# Antibody Contacts on the Surface of an Antitoxin

The antitoxin surface covered by this antibody Fv combines helices and loops. The helices present charged side chains beside a hydrophobic patch, while the loops contribute methionine, arginine, proline and histidine. Everything said here about structures and binding outcomes comes from computation, not measurement.

Target sequence: MEKPEVLWTRIEVNPRIMLGKPVIRGTRIPVELILRKLSEGATEEMLLEAYPHLTREDIRAALAFAAALLANEESLTL

Starting design: VH: QVQLQESGPGLVKPSETLSVTCTVSGGSISSHDDDLGWIRQPPGKGLEWIGSIFFGVDIKYNPSLKSRVTISVDTSKNQFSLKLSSVTAADTAVYYCARESELLVSSGGKKSLEKTAHWGQGTLVTVSS VL: DIQMTQSPSTLSASVGDSVTITCRASQSISRVLAWYQQKPGKAPKLLIYKASKLASGVPSRFSGSGSGTEFTLTISSLQPDDFATYYCQQDYSTPYTFGQGTKLEIK

Predicted complex (target, then binder):
């Protein structure tokens, strides 16, 4: 299964930034914040308006990053 | 209702460290969705942004103050604090804390992300011998 | 750093008038501009964000417009409660910066 490498170039994991949390490159907006707002019912359009430095591609990269992590990570304990 | 209240010493001697604490009530500061900030206003003058904590962990400071300023959080007390070292008379100001959020709200079945902003009442800190 | 310049510095008007305050940014800030109202001895209160969106509880006689580098706050049908100092602020890029303020006085 191929990873969406283009989308991953938009995500940064750097220990010096946000304690190593995944962020949108250049913005320091956490991937988890994007996912949490979407889970609360926010749309892409709402996020683009609320966070003016985000692009639609950044939001999609956050989703792709999370999907890739789930595909390659340990099981979740529910 | 979220409320913010600044507390500080009122008077600080030159060359010492100014310290102000913001206590938040009616809401937790543990969320990484809120931005927590410090703004000051010298008497009779305009507003100057000092710095903010973005997304719970990303701290940015005004470059004009960067070498002298520290912002910190104490989640157990629901407080965040400002320290400004090596103060002079130019640091005399009302110090405000602020909390900003992007909240998903529903009204009449419609959802929108709305910005909310809560400011404390401000506390005057005077730098004088 | 992005400089914010307001005009006029002082504005005199009567109850019932409409007034406009202008804010200019030294470089584009898209629509990422806020307007605050401040009364003596009080903290600033958010009126407008994202150039044109009313904050909760703000009367509709307040409106904002603009994009890029030029922005306006319009207050229609002035009420006694509206005489205050108004600040614009860009929150597009750190350091966040404020205009120098516009004092709206009763004529």
């Amino acid at each position: 299964m191929e990873k969406p490498e283009v989308l991953w170039t938009r995500i940064e994991v750097n220990p010096r930034i946000m304690l190593g949390k995944p962020v949108i490159r250049g913005t320091r907006i956490p991937v988890e914040l994007i996912l949490r707002k979407l889970s609360e019912g926010a749309t892409e359009e709402m996020l683009l308006e609320a966070y003016p430095h985000l692009t639609r591609e950044d939001i999609r990269a956050a989703l792709a990053f999370a999907a890739a992590l789930l595909a390659n990570e340990e099981s979740l304990t529910l | 209702q979220v409320q913010l209240q600044e507390s500080g010493p009122g008077l600080v001697k030159p060359s010492e460290t100014l310290s102000v604490t913001c206590t938040v009530s009616g809401g937790s500061i543990s969320s990484h969705d809120d931005d927590l900030g410090w703004i000051r206003q010298p008497p009779g003058k305009g507003l100057e942004w000092i710095g903010s904590i973005f997304f719970g962990v990303d701290i940015k400071y005004n470059p004009s103050l960067k070498s002298r300023v520290t912002i910190s959080v104490d989640t157990s007390k629901n407080q965040f604090s400002l320290k400004l070292s090596s103060v002079t008379a130019a640091d005399t100001a009302v110090y405000y804390c602020a909390r900003e959020s992007e909240l998903l709200v529903s009204s009449g079945g419609k959802k929108s992300l709305e910005k909310t902003a809560h400011w404390g009442q401000g506390t005057l800190v005077t730098v004088s011998s | 750093d992005i400089q914010m310049t307001q005009s006029p510095s002082t504005l005199s008007a009567s109850v019932g008038d409409s007034v406009t305050i202008t804010c200019r940014a030294s470089q584009s800030i898209s629509r990422v501009l806020a307007w605050y109202q401040q009364k003596p001895g009080k903290a600033p209160k958010l009126l407008i964000y994202k150039a044109s969106k009313l904050a909760s509880g703000v009367p509709s006689r307040f409106s904002g417009s603009g994009s890029g580098t030029e922005f306006t706050l319009t207050i229609s049908s002035l009420q006694p409660d509206d005489f205050a100092t108004y600040y614009c602020q860009q929150d597009y890029s750190t350091p966040y910066t404020f205009g120098q303020g516009t004092k709206l006085e009763i004529k």

HC and LC denote the binder's heavy and light chains, each numbered sequentially. Residues without either label belong to the target.

## 1. HC F54Y/L113Q

Once HC F54Y/L113Q is made, the predicted interaction is undermined, and the starting design stays. HC Phe54 only grazes Met18, whereas HC Leu113, in CDR-H3, rests against Ala42, Met46, Leu47 and Ala50. The variant cannot be placed on the target with confidence. A polar amide plausibly suits that hydrophobic patch poorly, although this step does not separate the swaps.

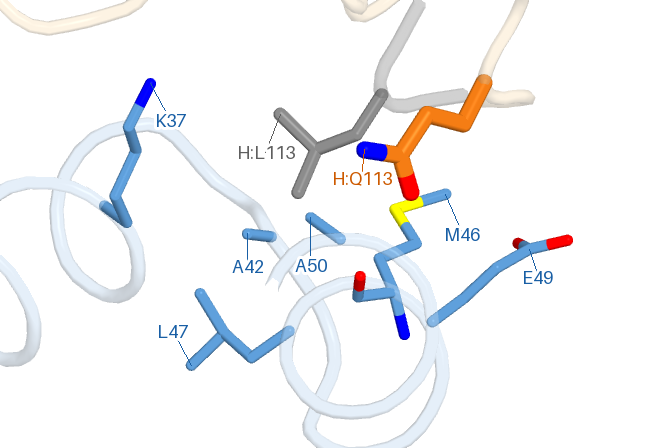
HC L113Q near target Ala42, Met46, Leu47 and Ala50, with the old side chain gray, the new one orange and target residues blue. Each close-up shows one of several predicted models, with close polar atoms joined by dashes; only those that persist from model to model count as bonds in the text.

## 2. HC V57Q and LC K50R/Y92W

The predicted effect of HC V57Q with LC K50R/Y92W is favorable, and all three swaps are carried forward. In CDR-H2, HC Gln57 keeps valine's contact with Met18 and extends to Lys21. In CDR-L3, LC Trp92 retains the backbone hydrogen bond to His53 and spreads its larger ring onto Pro52.

In CDR-L2, LC Lys50 hydrogen-bonds to the Ala50 backbone, but the arginine replacing it engages Glu49 through a salt bridge and a bond to its backbone. LC Arg31 gains the same links. Charge pairing may contribute, but no swap can be credited alone.

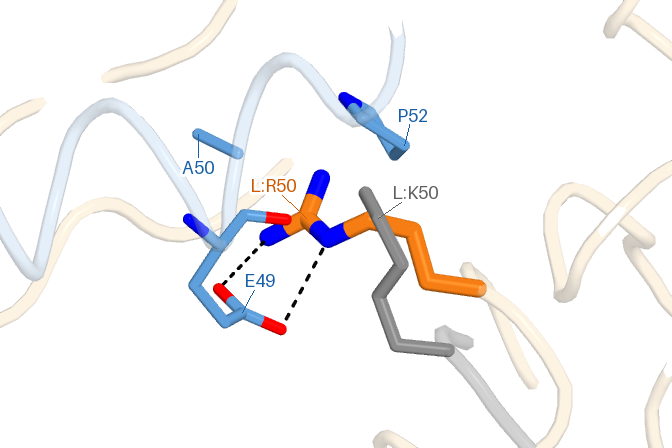
LC K50R beside target Glu49, Ala50 and Pro52.

## 3. HC L113E

The HC L113E variant shows far poorer predicted binding and is discarded. Leucine lies against Met46, Leu47 and Ala50, and with glutamate no reliable binding arrangement emerges. Burying a charge among nonpolar side chains is costly, which would explain the loss and agrees with the glutamine result in step 1.

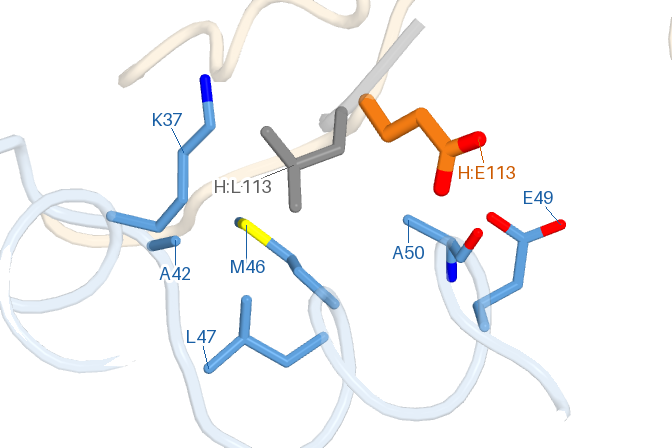
HC L113E, laid onto the earlier design's pose, near target Met46, Leu47 and Ala50.

## 4. HC E102G/L104E and LC W92L

As for HC E102G/L104E with LC W92L, the binder is predicted to bind far worse than the best design so far, which stands. Beforehand, HC Glu102 makes a backbone hydrogen bond to Lys37 and touches Tyr51, HC Leu104 covers Gly41, Ala42 and Met46, and LC Trp92 covers Pro52 and His53. Afterwards, the complex cannot be modelled confidently. Glycine may loosen CDR-H3, glutamate puts charge on a nonpolar surface, and leucine removes an aromatic ring; any could be responsible.

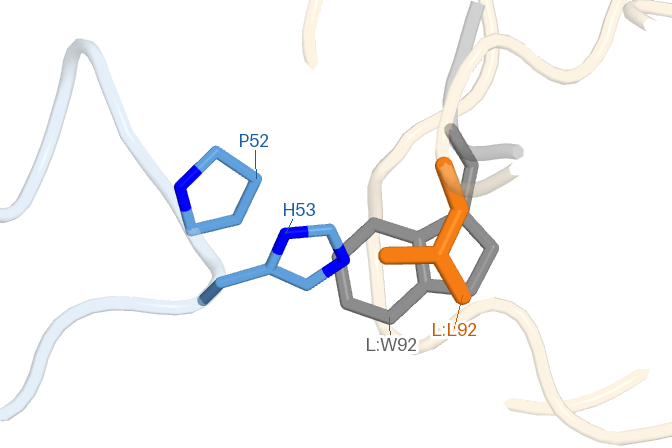
LC W92L beside target Pro52 and His53.

## 5. HC Q57V and LC W92F

Once HC Q57V and LC W92F are made, the predicted interaction is roughly preserved, and neither is adopted. HC Val57 gives up Lys21, while LC Phe92 holds His53 but leaves Pro52. LC Arg31 also releases Glu49, and LC Arg50 loses its bond to that residue's backbone. These contacts therefore seem dispensable in this setting.

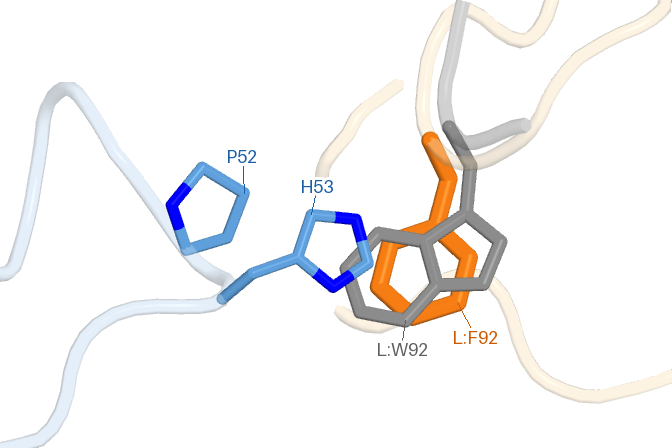
LC W92F beside target Pro52 and His53.

## 6. HC Q57S/E102N and LC W92P

The computed effect of HC Q57S/E102N with LC W92P is about neutral, so the step 2 design remains. HC Ser57 scarcely reaches Met18, and LC Pro92 keeps only the backbone hydrogen bond to His53. HC Asn102 preserves the link to Lys37 and adds packing and a hydrogen bond at Ala50. Gains and losses may be cancelling.

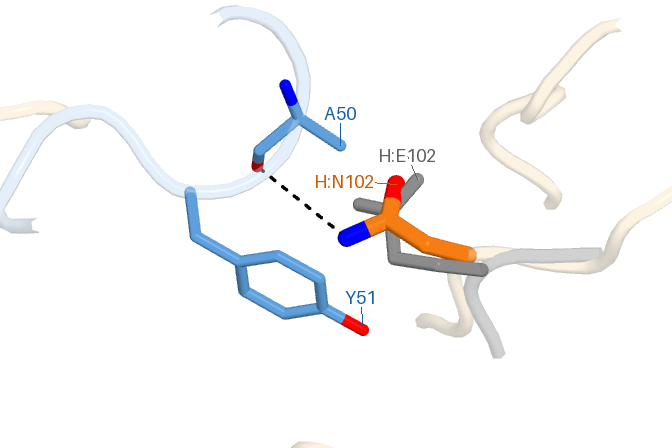
HC E102N beside target Ala50 and Tyr51.

## 7. HC F55L

The HC F55L variant shows better predicted binding and becomes the best design so far. In CDR-H2, phenylalanine contacts Met18, Arg28, Ile29, Pro30 and Leu33, while leucine keeps just Met18 and Pro30. New hydrogen bonds appear elsewhere, from the HC His32 backbone to Arg36, from HC Asp58 to the Met18 backbone, and from HC Lys60 to the Arg16 backbone, although LC Arg31 loses its salt bridge. The smaller side chain may let the heavy chain settle more favorably.

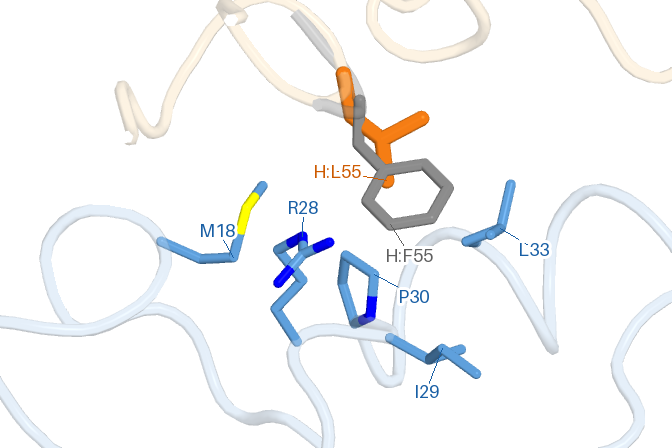
HC F55L among target Met18, Arg28, Ile29, Pro30 and Leu33.

## 8. LC V32S

As for LC V32S, the binder ends up binding better in the prediction, and the swap is kept. In CDR-L1, valine presses against Pro52, which serine only brushes. Meanwhile the neighboring LC Arg31 regains its salt bridge with Glu49. A small polar residue may give the loop room to form that pair.

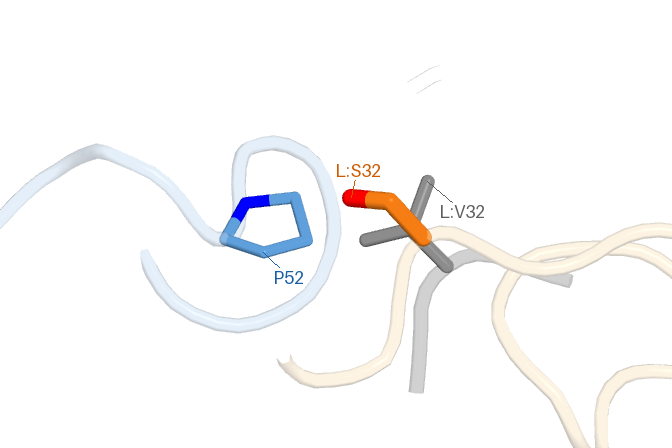
LC V32S beside target Pro52.

## 9. HC K60Q/E102V

Once HC K60Q/E102V is made, the modelled interaction is strengthened, and both swaps are retained. HC Gln60 trades lysine's hydrogen bond to the Arg16 backbone for packing against Arg28. HC Val102 leaves Tyr51 but keeps the backbone bond to Lys37, and HC Leu113 now reaches Ala42. Removing a positive charge near Arg28 could help, as could removing a carboxylate beside the hydrophobic patch; their shares are unresolved.

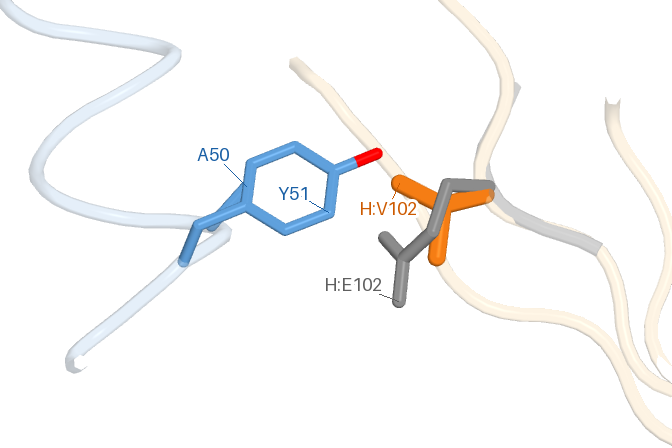
HC E102V beside target Ala50 and Tyr51.

## 10. HC Q57V/Q60Y and LC W92Y

The predicted effect of HC Q57V/Q60Y with LC W92Y is strongly unfavorable, and the step 9 design stands. HC Val57 exchanges glutamine's contact with Lys21, by now including a hydrogen bond, for Leu19. HC Tyr60 and LC Tyr92 keep their predecessors' contacts. Elsewhere, HC His32 loses a hydrogen bond to Glu32, and LC Arg31 detaches from Glu49. Step 5 tolerates similar losses, so the contacts do not fully explain this decline.

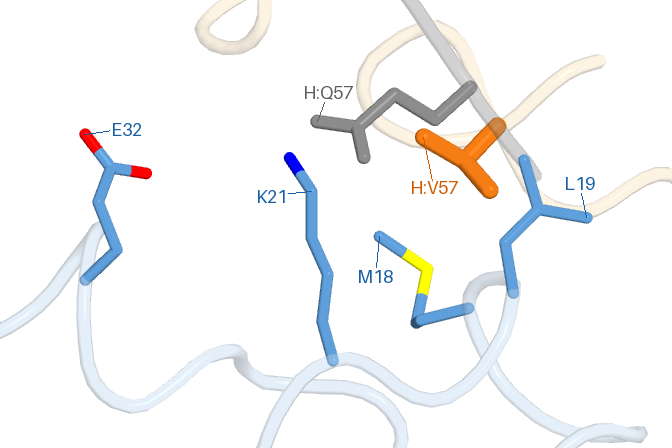
HC Q57V with target Met18, Leu19, Lys21 and Glu32.

## 11. LC W92P

The LC W92P variant shows far poorer predicted binding and is set aside. Proline still touches His53 but loses both Pro52 and the backbone hydrogen bond. The same swap is tolerated in step 6, where that bond survives amid different neighbors. The cost of proline thus appears to depend on context, perhaps on whether the backbone can still reach His53.

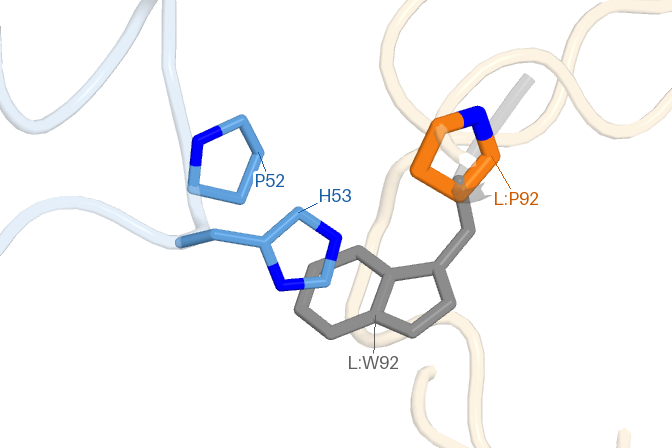
LC W92P beside target Pro52 and His53.

## 12. HC F54Y

As for HC F54Y, the binder is expected to bind about as well as before, and phenylalanine stays. Tyrosine turns a glancing contact with Met18 into packing against Met18 and Arg28, without evident benefit. This tolerance points to HC L113Q as the likelier cause of the loss in step 1, though the background differs.

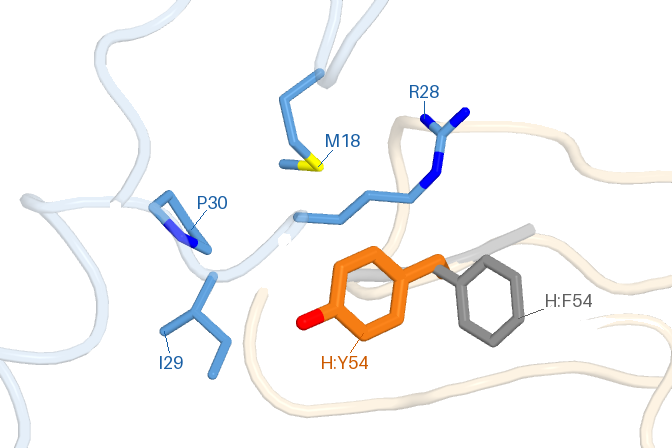
HC F54Y near target Met18, Arg28, Ile29 and Pro30.

## 13. HC D58L

Once HC D58L is made, the predicted interaction is weakened, so aspartate is retained. In CDR-H2, HC Asp58 touches Met18 and forms a salt bridge with Arg28. Leucine lies against both but cannot pair with the charge. HC Gln60 and LC Tyr96 gain hydrogen bonds to Arg28, which apparently do not compensate.

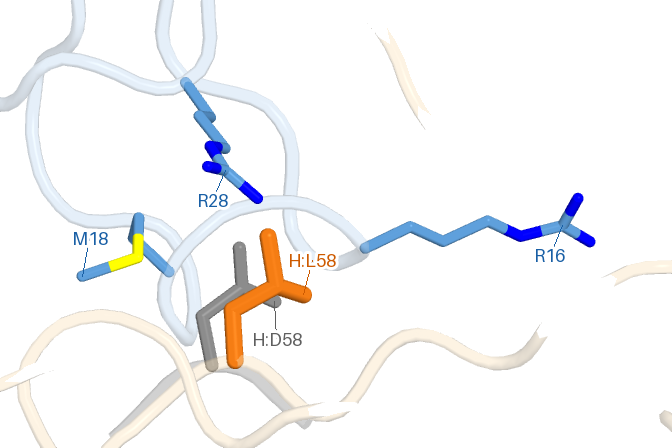
HC D58L near target Arg16, Met18 and Arg28.

## 14. HC Q57T/V102I

The computed effect of HC Q57T/V102I is about neutral, and the pair is not adopted. HC Thr57 keeps Met18 and exchanges Lys21 for Leu19, while HC Ile102 keeps the backbone bond to Lys37 and reaches Tyr51. HC His32 releases Glu32. Neither the Lys21 nor the Glu32 hydrogen bond appears essential.

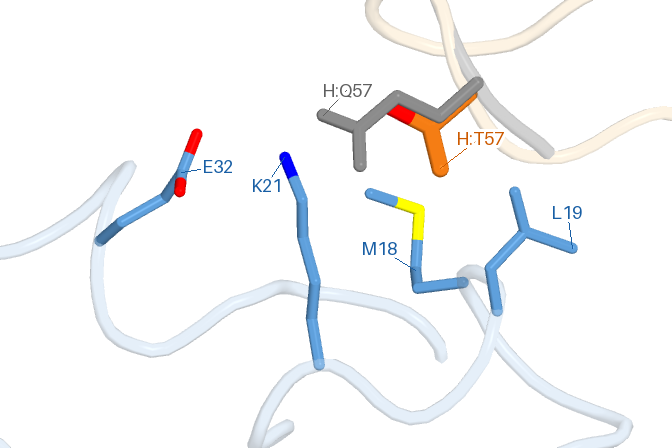
HC Q57T with target Met18, Leu19, Lys21 and Glu32.

## 15. HC H32Y

The HC H32Y variant shows essentially unchanged predicted binding, and histidine stays. In CDR-H1, tyrosine gives up the hydrogen bond to Glu32 but lies against Arg36, retaining the backbone bond to it. The exchange seems to be an even one.

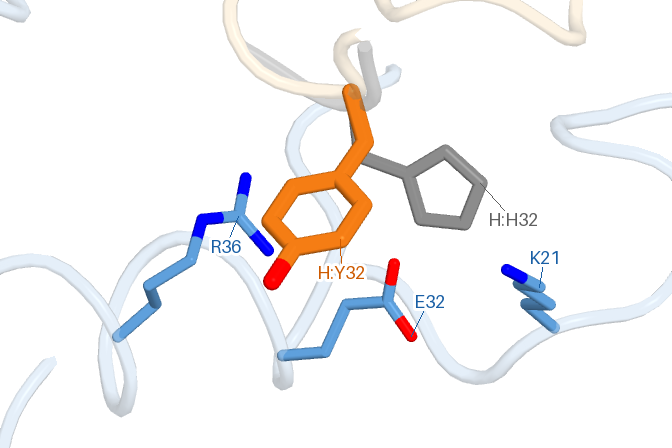
HC H32Y near target Lys21, Glu32 and Arg36.

## What the predictions favor

The best design overall is that of step 9, carrying HC F55L/V57Q/K60Q/E102V and LC V32S/K50R/Y92W. It is predicted to bind far better than the start, with a confidently modelled interface.

Final design: VH: QVQLQESGPGLVKPSETLSVTCTVSGGSISSHDDDLGWIRQPPGKGLEWIGSIFLGQDIQYNPSLKSRVTISVDTSKNQFSLKLSSVTAADTAVYYCARESVLLVSSGGKKSLEKTAHWGQGTLVTVSS VL: DIQMTQSPSTLSASVGDSVTITCRASQSISRSLAWYQQKPGKAPKLLIYRASKLASGVPSRFSGSGSGTEFTLTISSLQPDDFATYYCQQDWSTPYTFGQGTKLEIK

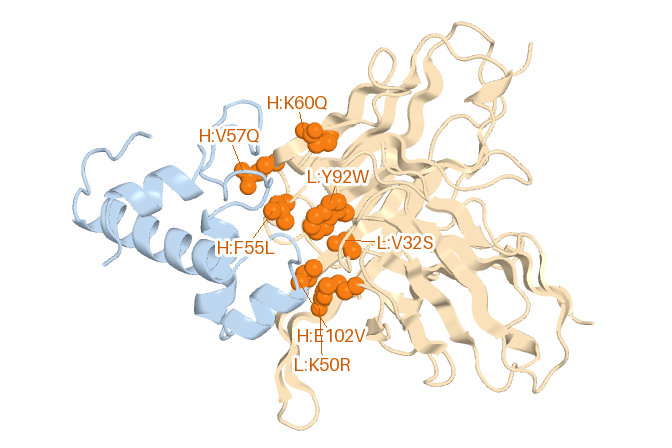
The final complex, with the target pale blue, the binder pale orange and side chains that differ from the start as orange spheres.

The predictions favor nonpolar cover for the patch around Ala42, Met46, Leu47 and Ala50, supplied by HC Leu113 and, less directly tested, HC Leu104. Around it, they favor complementary charges. HC Asp58 pairs with Arg28, a role in which leucine falls short. HC Asp33 pairs with Arg36 and Lys37, and LC Arg31, Arg50 and Lys53 meet Glu49, though these pairings are not individually tested.

Smaller side chains are preferred at two sites, leucine at HC 55 against Met18 and Pro30, and serine at LC 32 beside Pro52. Tryptophan at LC 92 covers Pro52 and His53 while its backbone bonds to His53. Glutamine at HC 60 and valine at HC 102 are favored as a pair, and HC 32, 54 and 57 appear more permissive.

The changes to avoid are a charge, and probably any polar side chain, at HC 113, loss of the acid at HC 58, and proline at LC 92 in the final design. Additional contact alone does not reliably improve predicted binding to this surface.